# Reshaping a minibinder against a DUF4404 protein

A glycine lay partway along a helix of the target, leaving a gap in the side chains with leucines on one side and charged residues on the other. The target was a DUF4404 domain-containing protein from unclassified Deltaproteobacteria, possibly just one domain of it.

Target sequence: MKKKHLHKTIKELRAELEKTQPADDHVRDHIQRLLLEIDMLSGEAEDIPLHRYQQFLERLKESLQHFEASHLPLTLAVGRVIDALSNMGI

The starting design, an 84-residue minibinder: SMEELEAEDRRVTKNITGAQESKRELEREKRRTRRESPPDDPEAQREIREAERDIRQLERIIRILRRQRRKIRREMREAARAAQ

A model of the two together, with the target as the first chain:
């Protein structure tokens, strides 16, 4: 199911975020904000409102300009979540 | 501020360049795997499919970053005009 795939990609993103050693406080703050959003989405597993997914999508897109593109595993994990959201019509 | 916008533009441009370089590396690896493997090798086919998926993700990421850069540059033009 598309929702199970979304949760799998979010779990993979969480893992990459937790492995990342931030180069500075700015990157660390972005990582922490994403981890908090992921926790909120995980706690609402059944009836998460559409606008929560839309807000998460916008934050993921924003994060792409703050993470170094050379950190390819994190960048690809973000992209996979964006793709999963798009496949759900978000 | 103009200084913040210029920093954002540099950051997003660096990330576009990095994503393009990563995409080119994956394209080279995919071509190498095709050349060096039998055509029905299951491991090679899996590696090619994974590279193709990652390339598509990088193409999406580059489109997103280019859209963000266009917005940043529009804001820079507005800020420059307001300073005249």
């Amino acid at each position: 199911m598309k929702k199970k795939h979304l949760h799998k990609t979010i779990k993979e993103l969480r893992a990459e975020l937790e492995k990342t050693q931030p180069a500075d406080d700015h990157v660390r703050d972005h990582i922490q904000r994403l981890l908090l959003e992921i926790d909120m989405l995980s706690g609402e597993a059944e009836d998460i409102p559409l606008h929560r997914y839309q807000q998460f999508l916008e934050r993921l897109k924003e994060s792409l300009q703050h993470f170094e593109a050379s950190h390819l595993p994190l960048t690809l994990a973000v992209g996979r979540v964006i793709d999963a959201l798009s496949n759900m019509g978000i | 501020s103009m200084e913040e916008l210029e920093a954002e533009d540099r950051r997003v441009t660096k990330n576009i360049t990095g994503a393009q370089e990563s995409k080119r590396e994956l394209e080279r690896e995919k071509r190498r795997t095709r050349r060096e493997s039998p055509p029905d090798d299951p491991e090679a086919q899996r590696e090619i499919r994974e590279a193709e998926r990652d390339i598509r993700q990088l193409e999406r990421i580059i489109r997103i970053l280019r859209r963000q850069r266009r917005k940043i540059r529009r804001e820079m033009r507005e800020a420059a005009r307001a300073a005249q």

The binder's second helix lay across that glycine, Gly79, and the target's Leu64, Leu72 and Leu76, while its first helix reached the target stretch from Gln65 to Ala69. All structures were predicted, and all verdicts on binding were computed from their interfaces, not measured. Each candidate was made from and compared with the parent sequence, the best design up to that point.

## Valine 12 to threonine, aspartate 54 to asparagine, leucine 58 to tyrosine

The first candidate changed binder Val12, which had no stable contact, Asp54, which rested on target Leu76, and Leu58, which lay against target Leu72 and Leu76. Predicted affinity fell.

Thr12 hydrogen-bonded to target Gln65, Asn54 stayed on target Leu76, and Tyr58 added contact with target Thr75 and a hydrogen bond to the backbone of Ala69. However, binder Ile61 left target Gly79, so the new bonds may have come at the cost of fit.

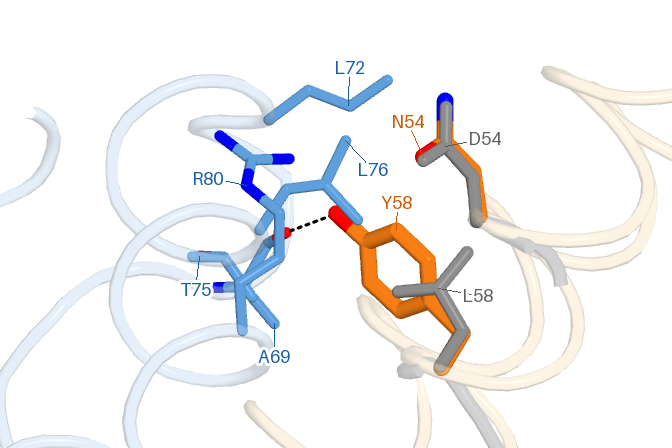
Leucine 58 to tyrosine and aspartate 54 to asparagine, with old side chains gray, new ones orange, and target Ala69, Leu72, Thr75 and Leu76 blue. Throughout, dashed lines are the polar contacts of just the one model drawn; the discussion ignores those that don't recur across predictions.

## Arginine 60 to lysine

Binder Arg60 leaned on target Asp83 and formed a salt bridge with it. With lysine there, the candidate came out ahead in the prediction and became the parent sequence. Lys60 kept the salt bridge without the packing, and its smaller charged tip may have been easier to accommodate.

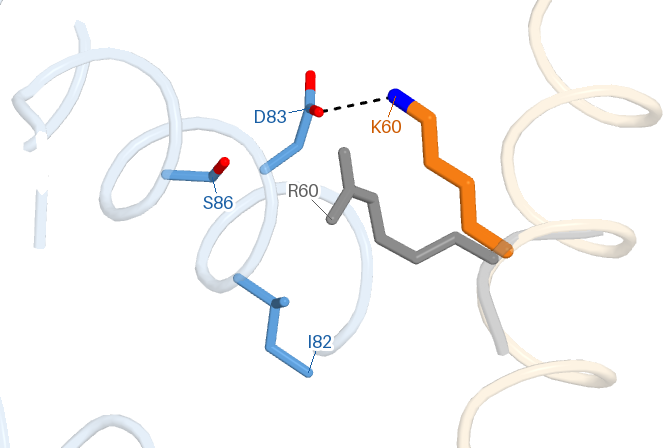
Arginine 60 to lysine, beside target Ile82, Asp83 and Ser86.

## Isoleucine 61 to lysine

Lysine next replaced binder Ile61, which sat against target Leu64, Thr75 and Gly79. Predicted affinity decreased sharply, and the binder could not be placed reliably. Burying a charge on this largely nonpolar patch was probably too costly.

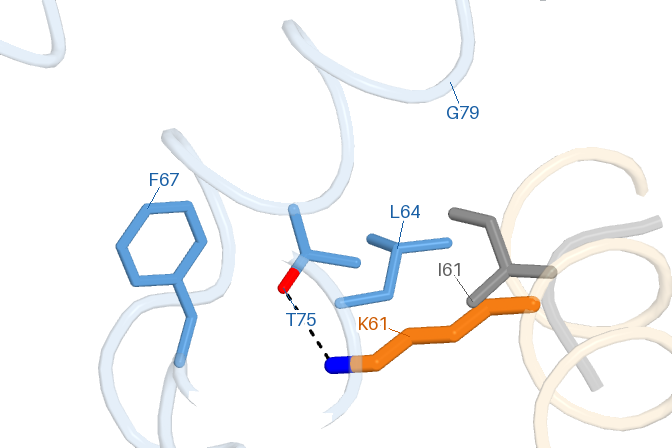
Isoleucine 61 to lysine, with target Leu64, Phe67, Thr75 and Gly79.

## Isoleucine 61 to leucine

The same Ile61, over target Leu64, Thr75 and Gly79, was changed to its isomer leucine. This candidate was expected to be a much weaker binder.

Leu61 touched the same residues, while binder Gln57 traded contact with target Arg80 for a hydrogen bond to the backbone of Gly79. Those shifts hardly explained so large a loss. Leucine branches farther from the backbone than isoleucine, so shape may have mattered.

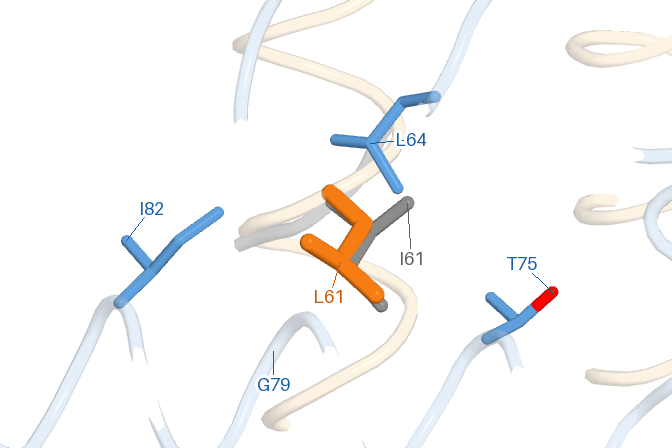
Isoleucine 61 to leucine, with target Leu64, Thr75, Gly79 and Ile82.

## Arginine 11 to glutamine, lysine 14 to arginine, glutamate 59 to lysine

Binder Arg11 lay against target Gln65 and His66, Lys14 grazed target Glu68, and Glu59 had no regular partner. Changing all three left predicted affinity about level, and the parent sequence stayed. Gln11 only brushed the old partners, and Arg14 and Lys59 made no lasting contact, suggesting that the packing by Arg11 was dispensable.

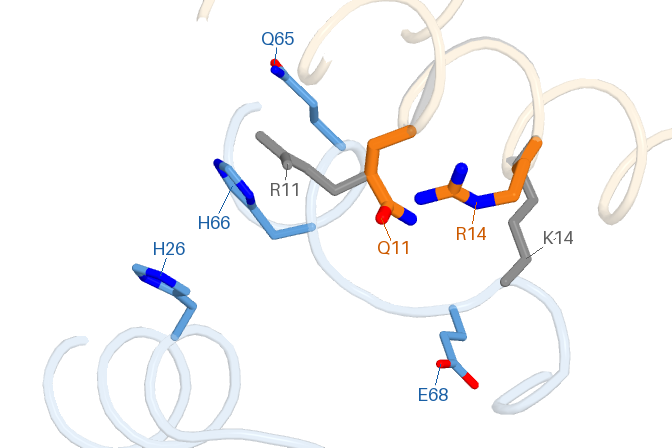
Arginine 11 to glutamine and lysine 14 to arginine, with target Gln65, His66 and Glu68.

## Serine 22 to phenylalanine

Binder Ser22, just within reach of target Ala69 and Leu72, became phenylalanine. By the model, the result was far less likely to bind. The ring settled on target Leu72, but binder Asn15 lost contact with target Ala69, as though the bulk had nudged the first helix away.

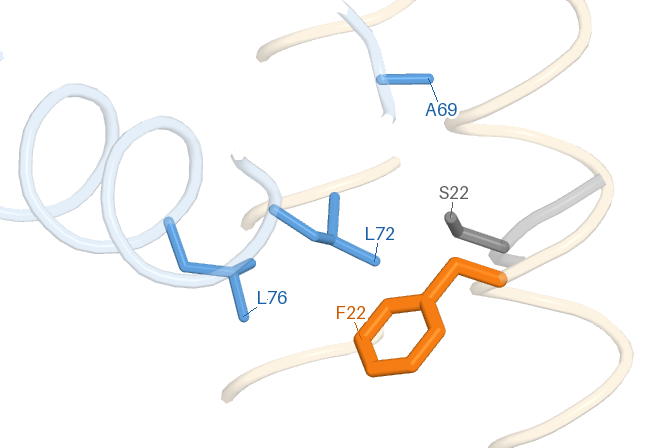
Serine 22 to phenylalanine, near target Ala69, Leu72 and Leu76.

## Glycine 18 to proline, aspartate 54 to tyrosine, leucine 58 to valine

Before these changes, binder Gly18 skimmed target Ala69, Asp54 touched target Leu76, and Leu58 covered target Leu72 and Leu76. The candidate came out far behind in the prediction, with no dependable bound arrangement. Proline can disrupt a helix, tyrosine adds bulk and valine shortens reach, but their effects could not be separated.

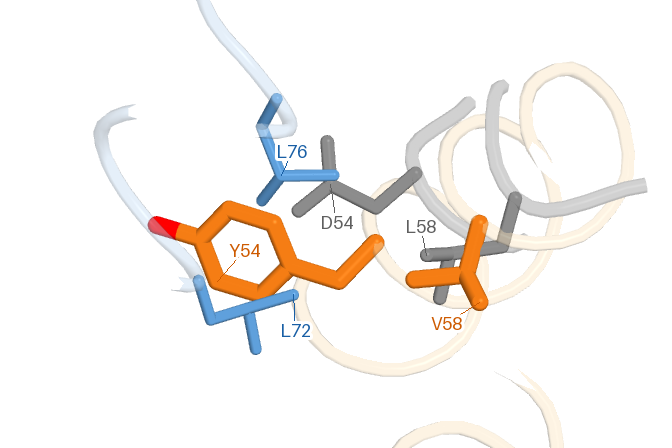
Leucine 58 to valine and aspartate 54 to tyrosine, with target Leu72 and Leu76.

## Leucine 65 to alanine

Binder Leu65, which pressed against target Leu64 and Gln65, was trimmed to alanine. Predicted affinity fell steeply.

Ala65 scarcely reached target Leu64. On the binder's other helix, Arg11 lost target Gln65 and His66, and Asn15 lost its hydrogen bond to the target backbone at Gln65. The leucine apparently supported neighboring contacts as well as making its own.

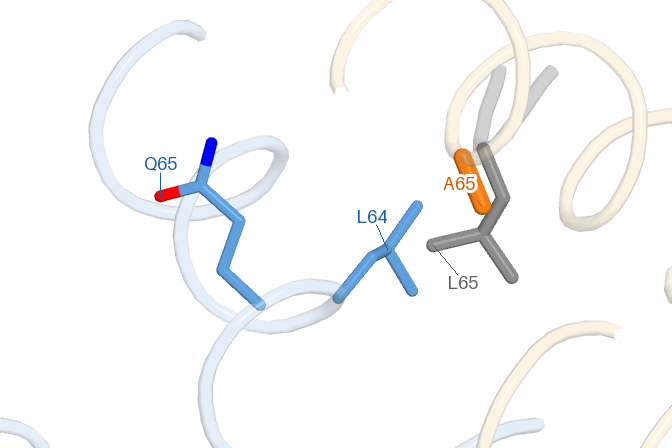
Leucine 65 to alanine, opposite target Leu64 and Gln65.

## Glutamine 57 to isoleucine

Binder Gln57 touched target Gly79 and Arg80 and hydrogen-bonded to the latter's backbone. When isoleucine replaced it, predicted affinity rose, and the change was carried forward.

Ile57 contacted target Leu76, Gly79, Arg80 and Asp83, and binder Asp54 gained a salt bridge to target Arg80. Filling the space around the glycine with a nonpolar side chain was probably worth more than the lost hydrogen bond.

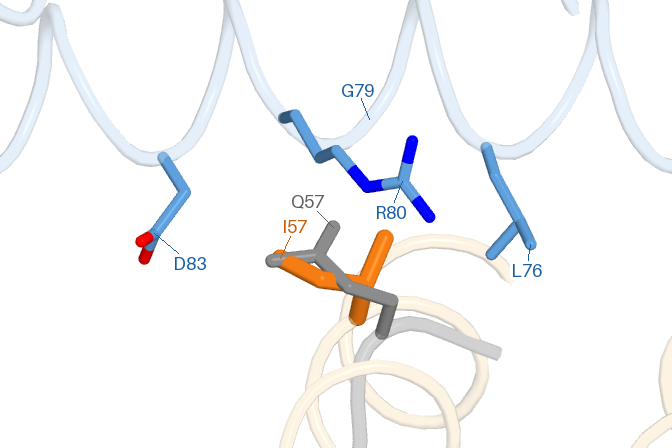
Glutamine 57 to isoleucine, among target Leu76, Gly79, Arg80 and Asp83.

## Valine 12 to isoleucine, serine 22 to threonine, glutamine 68 to arginine

In the new parent sequence, Val12 grazed target Gln65 and Ser22 rested on target Leu72. Binder Gln68 touched target Gln65 and hydrogen-bonded to the backbone of target Lys61. The three changes gave a candidate expected to be a weaker binder.

Ile12 and Thr22 lay against target Gln65 and Leu72, respectively. Arg68 bonded to target Gln65 instead of the Lys61 backbone, and binder Asn15 left target Ala69. Either loss could have contributed.

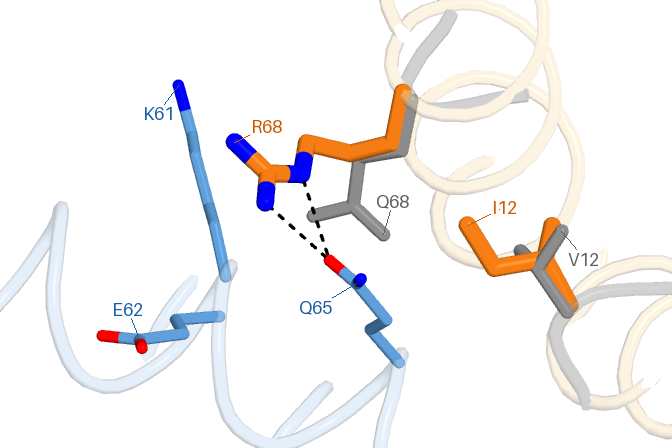
Glutamine 68 to arginine and valine 12 to isoleucine, with target Lys61, Glu62 and Gln65.

## Glutamine 84 to serine

The binder's terminal Gln84, which had no stable target contact, became serine. Predicted affinity was essentially unchanged, presumably because serine also stayed out of the interface. The change was not kept.

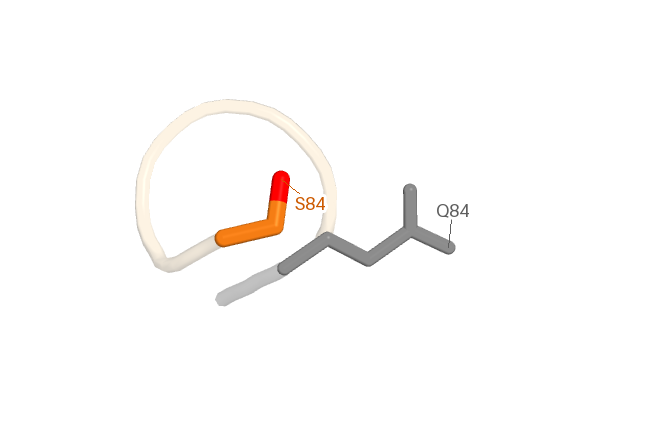
Glutamine 84 to serine, with no target residue close enough to draw.

## Arginine 11 to glutamine, alanine 44 to glycine, isoleucine 57 to glutamine

Binder Arg11 touched target Gln65 and His66 and bonded to the Gln65 backbone. Binder Ala44 had no target partner, while Ile57 covered target Gly79 and its neighbors. With these three changed, predicted affinity decreased.

Gln11 only skimmed target Gln65, Gly44 remained unengaged, and binder Asn15 lost target Ala69. Gln57 regained its backbone bond but gave up target Leu76 and Asp83. That reversal was a likely contributor, since isoleucine had outperformed glutamine when tested alone.

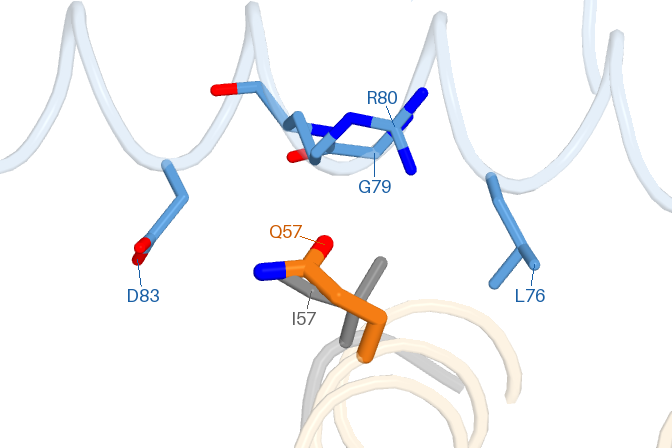
Isoleucine 57 to glutamine, among target Leu76, Gly79, Arg80 and Asp83.

## Arginine 11 to glutamate, aspartate 54 to asparagine, glutamine 68 to tyrosine

This candidate changed binder Arg11 and Gln68, bonded to the target backbone at Gln65 and Lys61 respectively, and Asp54, paired with target Arg80. The model rated it less likely to bind.

Glu11 hardly reached target Gln65, Asn54 kept target Leu76 but lost the salt bridge, and Tyr68 bonded to target Gln65 instead of Lys61. The lost polar links plausibly mattered, though none was tested alone.

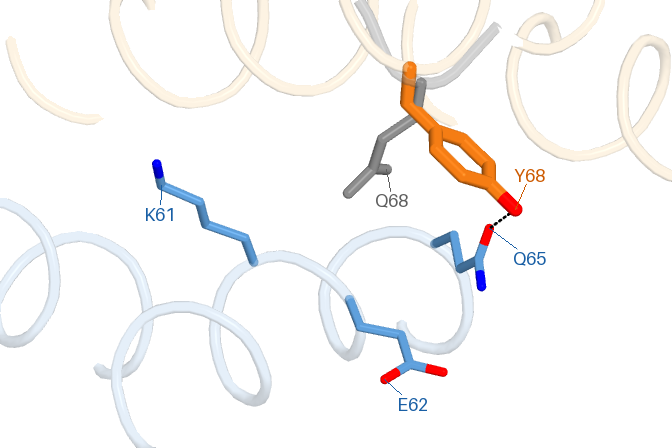
Glutamine 68 to tyrosine, with target Lys61, Glu62 and Gln65.

## Isoleucine 61 to valine

Binder Ile61, still against target Leu64, Thr75 and Gly79, was shortened to valine. The candidate came out about even in the prediction, so the parent sequence stood.

Val61 kept target Leu64 and Thr75 but not Gly79, and binder Arg67 no longer sat near the like charge of target Lys61. Valine, like isoleucine, branches at the first side-chain carbon, which may explain why it was tolerated when leucine and lysine were not.

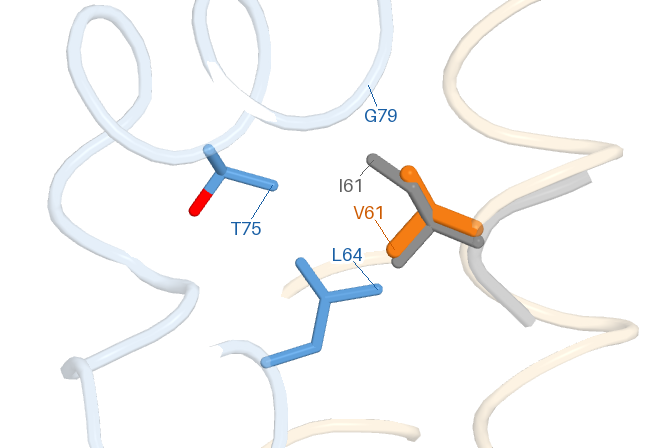
Isoleucine 61 to valine, with target Leu64, Thr75 and Gly79.

## Isoleucine 64 to glutamate

Glutamate replaced binder Ile64, which contacted target Lys61, Leu64 and Ile82. Predicted affinity held roughly steady, and the change was set aside.

Glu64 retained target Lys61 and Leu64 but lost Ile82, while binder Ser22 and Gln68 stopped packing against target Leu72 and Gln65, respectively. The position may have been exposed enough to accept a charge, especially beside a lysine.

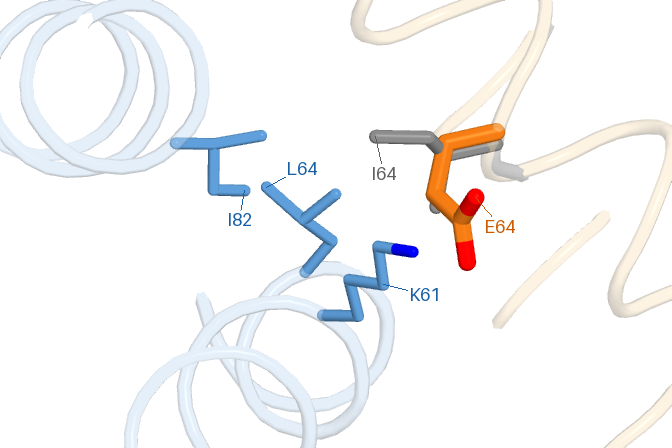
Isoleucine 64 to glutamate, beside target Lys61, Leu64 and Ile82.

## Aspartate 54 to tryptophan

Binder Asp54, resting on target Leu76 and paired with target Arg80, became tryptophan. A large fall in predicted affinity followed, and the model found no convincing placement for the binder. Tryptophan cannot form that salt bridge, and its rings may also have crowded the target helix.

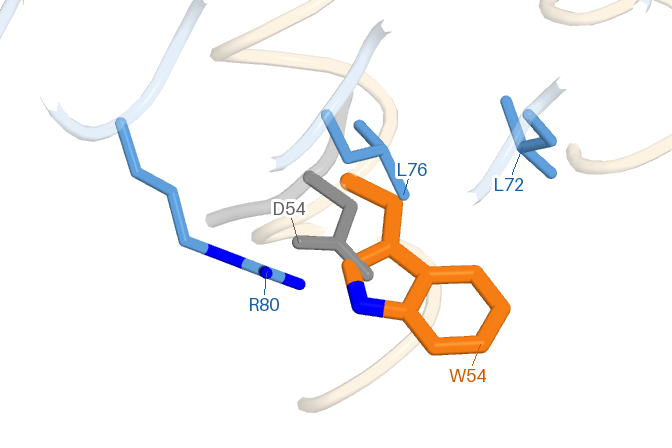
Aspartate 54 to tryptophan, with target Leu72, Leu76 and Arg80.

## Leucine 58 to aspartate

Binder Leu58 spanned target Leu72 and Leu76. With aspartate in its place, the candidate came out behind in the prediction.

Asp58 merely brushed target Leu76. Elsewhere, binder Val12 gained contact with target Gln65, and binder Arg67 moved clear of target Lys61. A short, charged side chain was probably a poor cover for the target's leucines.

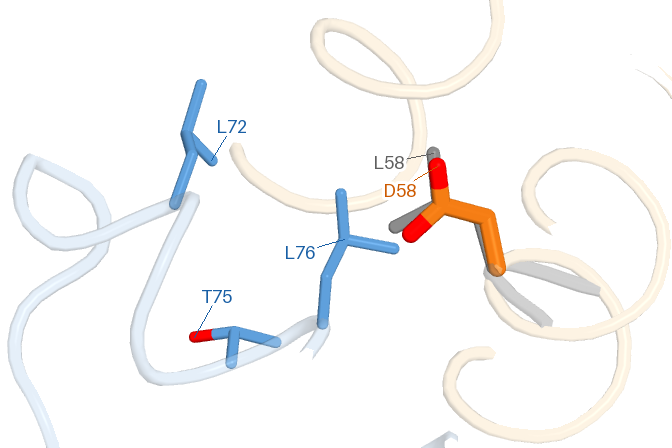
Leucine 58 to aspartate, facing target Leu72, Thr75 and Leu76.

## Threonine 33 to valine

Binder Thr33, in the first helix and without a lasting target contact, became valine. By the model, the candidate was about as likely to bind as the parent sequence, which was retained. Val33 found no partner either, consistent with a position outside the interface.

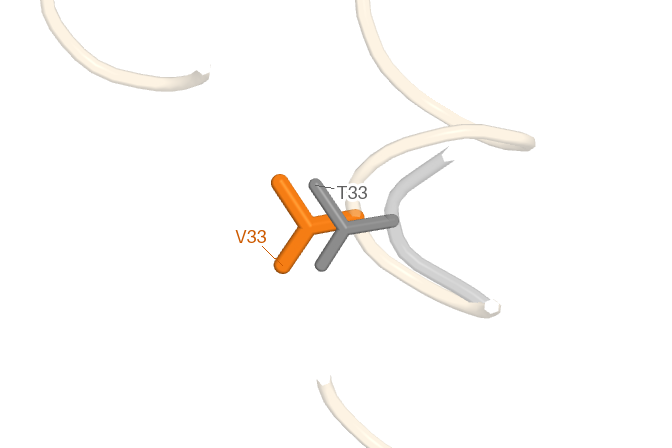
Threonine 33 to valine, with no target residue near enough to show.

## Aspartate 41 to serine, arginine 53 to glutamate, isoleucine 61 to valine

Neither binder Asp41, in a loop, nor Arg53, in the second helix, consistently touched the target, whereas Ile61 met target Leu64, Thr75 and Gly79. Predicted affinity increased with the three changes, and all were kept.

Ser41 stayed unengaged, Val61 held target Leu64 and Thr75, and binder Lys60 gained packing against target Asp83. Glu53 sat near the like charge of that aspartate, normally a disadvantage. Valine alone had made little difference, and the contacts did not clearly explain the gain.

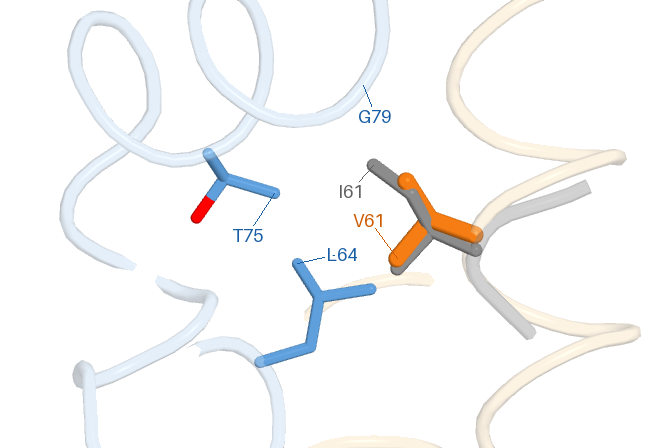
Isoleucine 61 to valine, opposite target Leu64, Thr75 and Gly79.

## The resulting design

That last candidate was the best overall: SMEELEAEDRRVTKNITGAQESKRELEREKRRTRRESPPDSPEAQREIREAEEDIRILEKVIRILRRQRRKIRREMREAARAAQ

It carried aspartate 41 to serine, arginine 53 to glutamate, glutamine 57 to isoleucine, arginine 60 to lysine and isoleucine 61 to valine. Its interface was modelled with confidence, and it was expected to be a much stronger binder than the starting design.

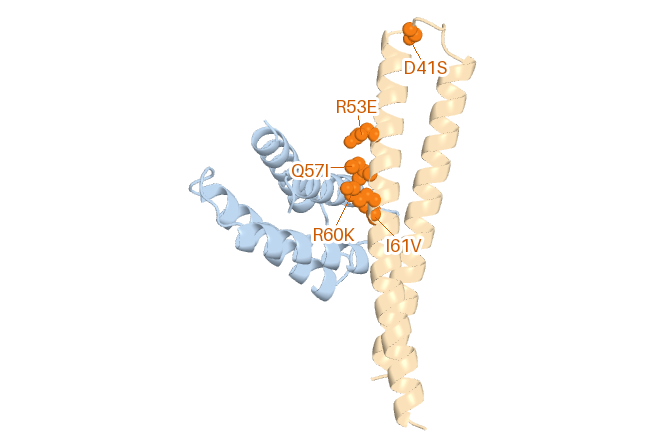
The whole final complex, with the target pale blue, the binder pale orange and the side chains that differ from the start as orange spheres.

## What this target wanted from a binder

The predictions favored a closely fitted nonpolar strip on the binder's second helix: isoleucine at 57 over target Gly79, leucine at 58 across target Leu72 and Leu76, and leucine at 65 against target Leu64. Binder position 61 did best with isoleucine or valine, both branched near the backbone, while position 64 tolerated even glutamate.

Around that strip, the favored design kept polar links. Binder Asn15 bonded to the target backbone at Leu64, Gln65 and Phe67, and binder Gln68 did so at Lys61. Salt bridges joined binder Asp54 to target Arg80, binder Arg56 and Lys60 to target Asp83, and binder Lys14 to target Glu68. Binder Asn15 and Arg56 were never changed, so their importance remained untested.

In the binder, the predictions disfavored large rings at 22 and 54, aspartate at 58, lysine or leucine at 61, and alanine at 65. Single changes outside the interface made little difference. Overall, the model appeared to reward side chains shaped to the target surface more than extra bulk or added hydrogen bonds.